Biochemist: The binder covers a patch of strands and loops on a C1q domain-containing protein from Mytilus.

The target sequence is: MACFRFCVFLILYSVVWSENRRLLVNDVDYRFHQLELRMQEKDSQIQSLMETVNRLQKSVNSTSTPVGFCTTLSSHTTLGQLQIIDFDKTVTDTSHSYNNSTGVFTIPRTGLFQFSLTMFTPSGNLHAQIVKNQQIIGSNYGTSSGISATINTVVWCIQGDVVFVRHMKGQSQQIIHGSGYSTFSGFLIGQ

The starting design, a 91-residue minibinder, is: MSEEQIERLRKALSQDNGRVTIHLKSPAEEMSIQVNKYVQDDGSAKLVIILARKPKGGRRVSQSIELNAPPGTSADEMVIQVLRRVREALQ

How should we read its mutants?

Structural biologist: Every structure and binding effect here is computed, and none is measured. Each mutant is compared with the working design, the best so far.

Biochemist: What does R60E do to the binder?

Structural biologist: It brings a large predicted loss. The binder's loop residue Arg60 rests against target Ser101, while the glutamate mutant has no reliable pose. Negative charge may be unwelcome near target Asp86.

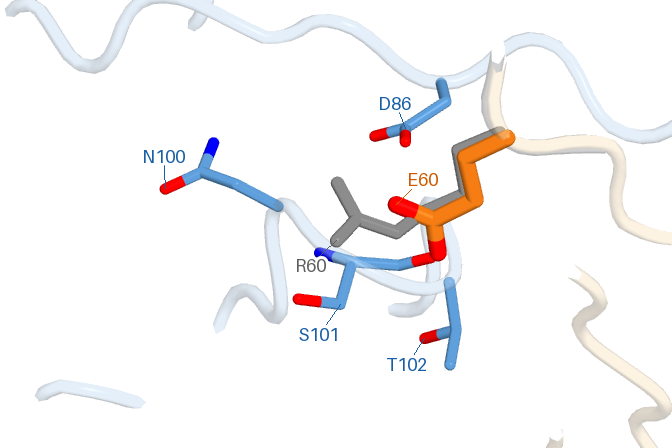
R60E overlaid on the earlier pose near target Asp86, Ser101 and Thr102, with the old side chain gray, the new orange and target residues blue. In every panel, a dashed line is a polar contact in that particular model; the text follows the consensus of the predictions, so the two can differ.

Biochemist: And R19K, V48L and R60Y together?

Structural biologist: The modelled interaction gets much weaker. Binder Lys19 gains a hydrogen bond to the target's Gly160 backbone, while binder Tyr38 loses its own. Binder Leu48 trades target Val162 for Gln134 and Phe164, and binder Asn68 loses its bond to Gln134. Binder Tyr60 still meets target Ser101. No single edit can be blamed.

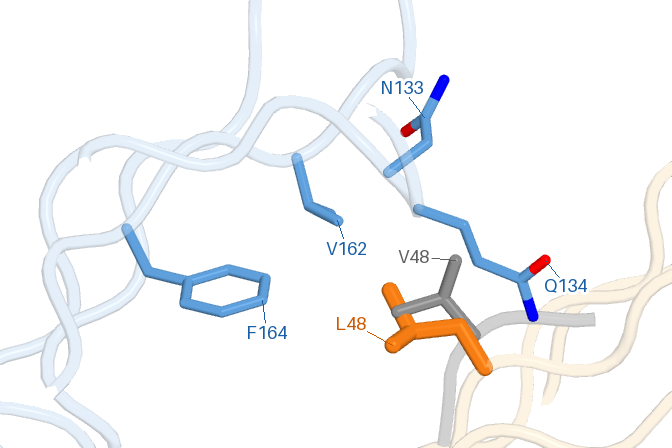
V48L with target Asn133, Gln134, Val162 and Phe164.

Biochemist: What about Q63R?

Structural biologist: Predicted binding is essentially unchanged. On the binder's fourth strand, Gln63 only grazes target Leu82 and Ile84. Arginine also brushes target Gln83 but forms nothing firm, so the working design stays.

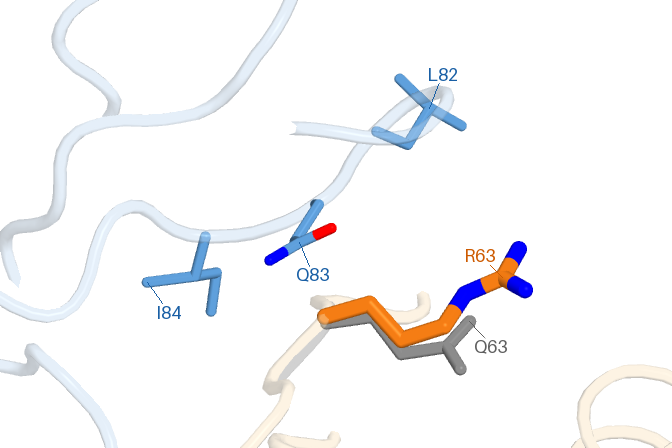
Q63R with target Leu82, Gln83 and Ile84.

Biochemist: How does L67I fare?

Structural biologist: It is predicted to destabilize the complex greatly. Binder Leu67 hydrogen-bonds to target Gln134 through its backbone, which isoleucine could also do, yet the mutant cannot be placed confidently. Branching near the backbone might disturb the binder's own packing.

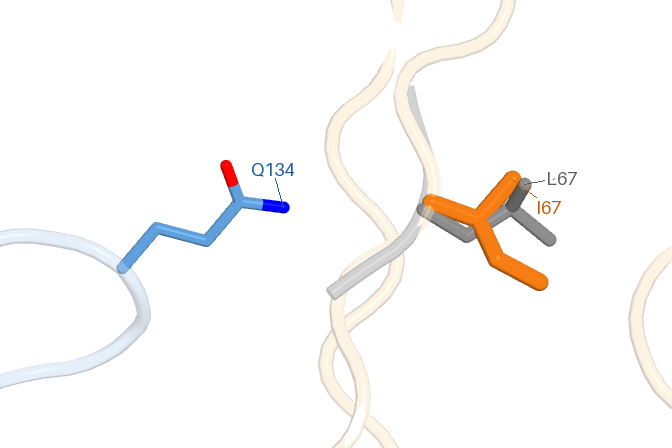
L67I overlaid on the earlier pose beside target Gln134.

Biochemist: And Q34S?

Structural biologist: That mutant is a far poorer predicted binder. Gln34, on the binder's second strand, only skims target Thr106 and Val162, and serine leaves the pose uncertain. Such light contacts don't explain the drop.

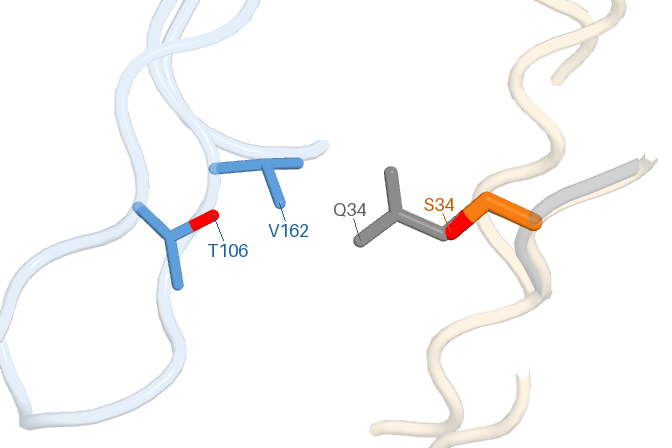
Q34S overlaid on the earlier pose near target Thr106 and Val162.

Biochemist: What happens with Y38F?

Structural biologist: It gives a predicted gain and becomes the working design. Binder Tyr38 hydrogen-bonds to target Asn133 and the Gly160 backbone. Phenylalanine gives up those bonds but still lies against target Asn133 and Asp161. Ring packing seems to matter more than the hydroxyl, which is costly to strip of water.

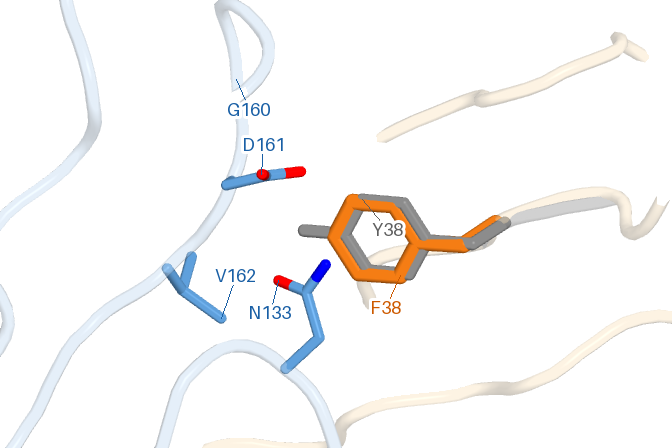
Y38F with target Asn133, Gly160, Asp161 and Val162.

Biochemist: What does R19S do?

Structural biologist: The modelled interaction becomes far weaker. In the working design, Arg19 on the binder's first strand now hydrogen-bonds to the target's Gly160 backbone. Serine is probably too short to reach, and no dependable pose emerges.

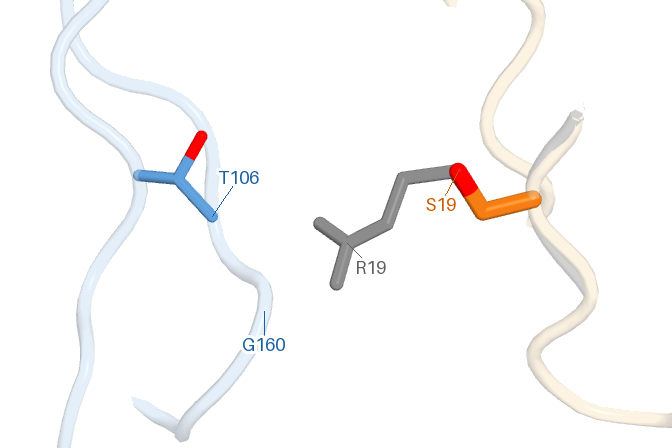
R19S overlaid on the earlier pose near target Thr106 and Gly160.

Biochemist: And S62D?

Structural biologist: There is a large predicted loss. Binder Ser62 pairs backbone to backbone with target Ile84, nestles against Ile84 and Thr102, and hydrogen-bonds to the Ser101 and Thr102 backbones. Aspartate yields no convincing pose. Its side chain cannot donate a hydrogen bond, and its charge may clash with backbone carbonyls.

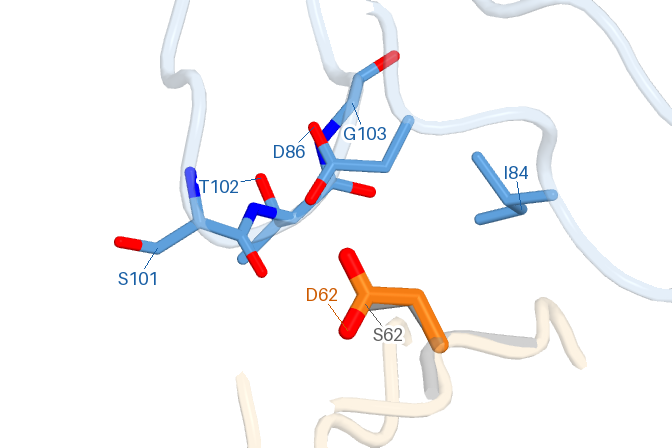
S62D overlaid on the earlier pose among target Ile84, Asp86, Ser101 and Thr102.

Biochemist: How about S64A?

Structural biologist: It is predicted to stabilize the complex and is carried forward. Ser64, on the binder's fourth strand, touches target Phe164 and hydrogen-bonds to Arg166. Alanine keeps only the Phe164 contact. A methyl group plausibly suits that ring, and the bond appears dispensable.

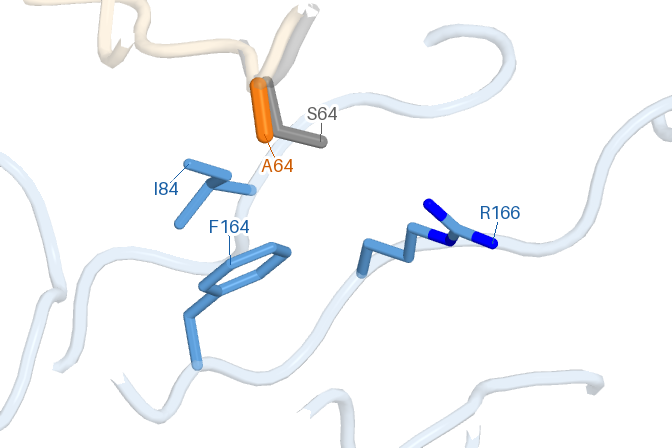
S64A with target Ile84, Phe164 and Arg166.

Biochemist: What comes of I50V?

Structural biologist: The result is a much poorer predicted binder. Ile50, on the binder's third strand, fits against target Ile84, Thr102, Val104 and Phe164. Valine, one carbon smaller, has no trustworthy pose, perhaps because it underfills this largely hydrophobic patch.

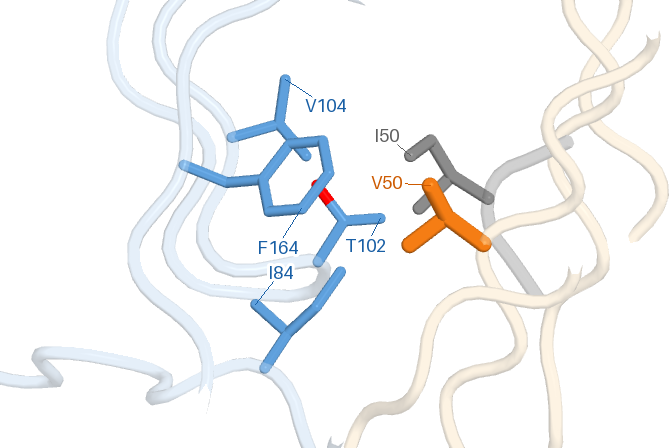
I50V overlaid on the earlier pose among target Ile84, Thr102, Val104 and Phe164.

Biochemist: And Q34E, A64S and E66D combined?

Structural biologist: The modelled interaction holds about level, so none is kept. Binder Glu34 grazes target Val162 as glutamine does. Binder Ser64 regains its bond to target Arg166, while the shorter Asp66 loses the salt bridge to that arginine but still meets target Gln134. The effects may offset one another.

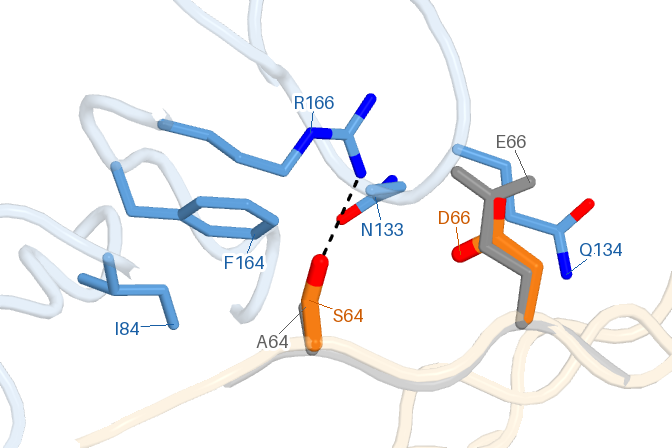
A64S and E66D with target Gln134, Phe164 and Arg166.

Biochemist: What about V48N?

Structural biologist: It is predicted to destabilize the complex severely. Binder Val48 sits against target Asn133 and Val162. Asparagine adds hydrogen bonds to the Asn133 backbone and target Gln134 but loses Val162. The leucine mutant also loses Val162, which suggests that this compact nonpolar fit matters.

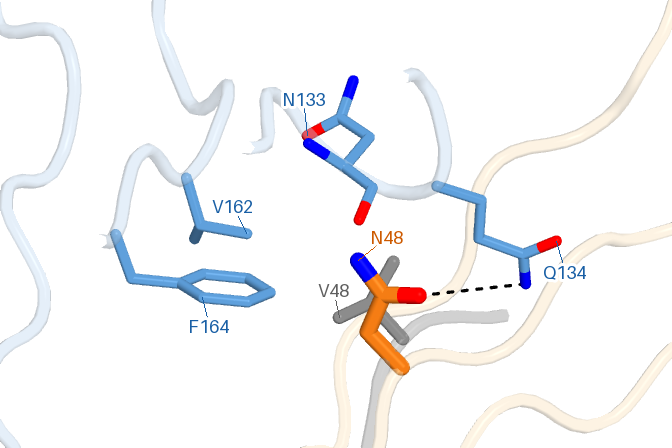
V48N with target Asn133, Gln134, Val162 and Phe164.

Biochemist: How does K46Y do?

Structural biologist: It makes a poorer predicted binder. Lys46, on the binder's third strand, leans on target Gln134. Tyrosine keeps that contact and adds packing and a hydrogen bond with target Asn133, so the contacts don't account for the loss.

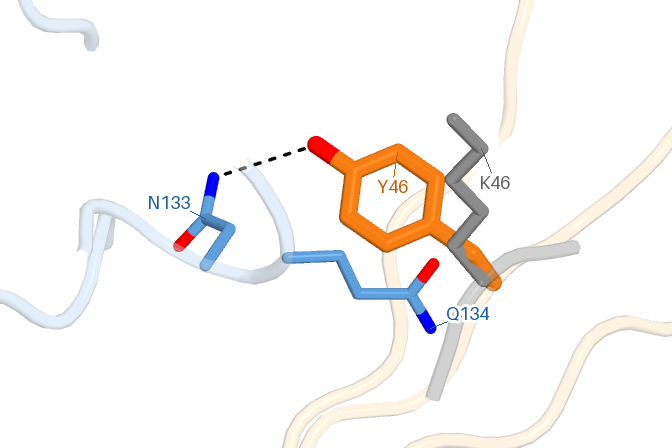
K46Y with target Asn133 and Gln134.

Biochemist: And M31I, K46Q and Q63H?

Structural biologist: The modelled interaction gets stronger, and all three enter the working design. Binder position 31 has no lasting target contact either way, and binder Gln46 meets target Gln134 as lysine does. Binder His63 settles against target Gln83, where glutamine only grazes the neighbouring residues, while binder Ser62 loses its bond to the target's Thr102 backbone. The histidine packing may help, but no mutant isolates it.

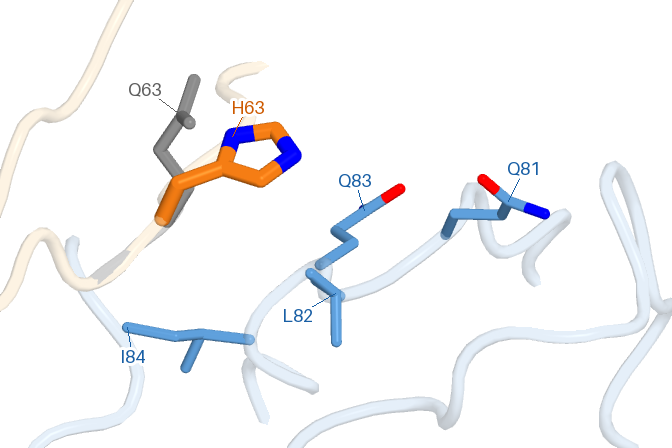
Q63H with target Gln81, Leu82, Gln83 and Ile84.

Biochemist: What do F38N, H63D and E66S do?

Structural biologist: They cause a large predicted loss, with no credible pose. They remove the binder's Phe38 ring from target Asn133, Gly160, Asp161 and Val162, its His63 from target Gln83, and its Glu66 salt bridge to target Arg166. Any of these could contribute.

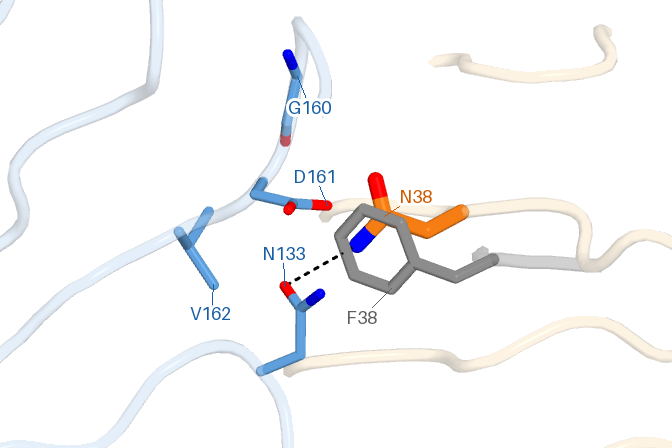
F38N overlaid on the earlier pose near target Asn133, Gly160, Asp161 and Val162.

Biochemist: Which design is best overall?

Structural biologist: The one carrying M31I, Y38F, K46Q, Q63H and S64A. It is a far better predicted binder than the start, with a confidently modelled interface.

Its sequence is: MSEEQIERLRKALSQDNGRVTIHLKSPAEEISIQVNKFVQDDGSAQLVIILARKPKGGRRVSHAIELNAPPGTSADEMVIQVLRRVREALQ

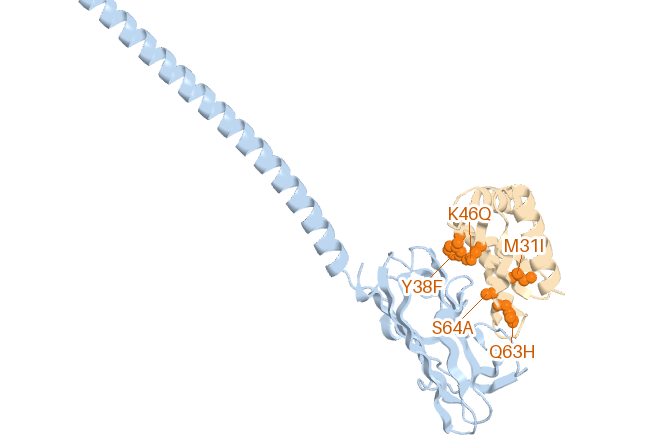
The final complex, with the target pale blue, the binder pale orange and side chains that differ from the start as orange spheres.

Biochemist: So what does this target want from a binder?

Structural biologist: The predictions favor closely fitted nonpolar side chains: binder Ile50 against target Ile84, Val104 and Phe164, binder Val48 against target Val162, binder Ala64 against target Phe164, and binder Phe38 over target Asn133 and Asp161.

Around these, they favor a small, uncharged binder Ser62 pairing with target Ile84, binder Leu67 with its backbone bonded to target Gln134, and the long binder Arg19 reaching target Gly160. Binder Arg60 is worth keeping, and Gln46 and His63 do well as part of a group. Binder Glu66 bridges to target Arg166, though one combination tolerates aspartate there.

They disfavor acidic residues at binder positions 60 and 62, shortening at 19, 34 or 50, isoleucine at 67, tyrosine at 46 and asparagine at 48. On this surface, an extra hydrogen bond does not by itself promise stronger predicted binding.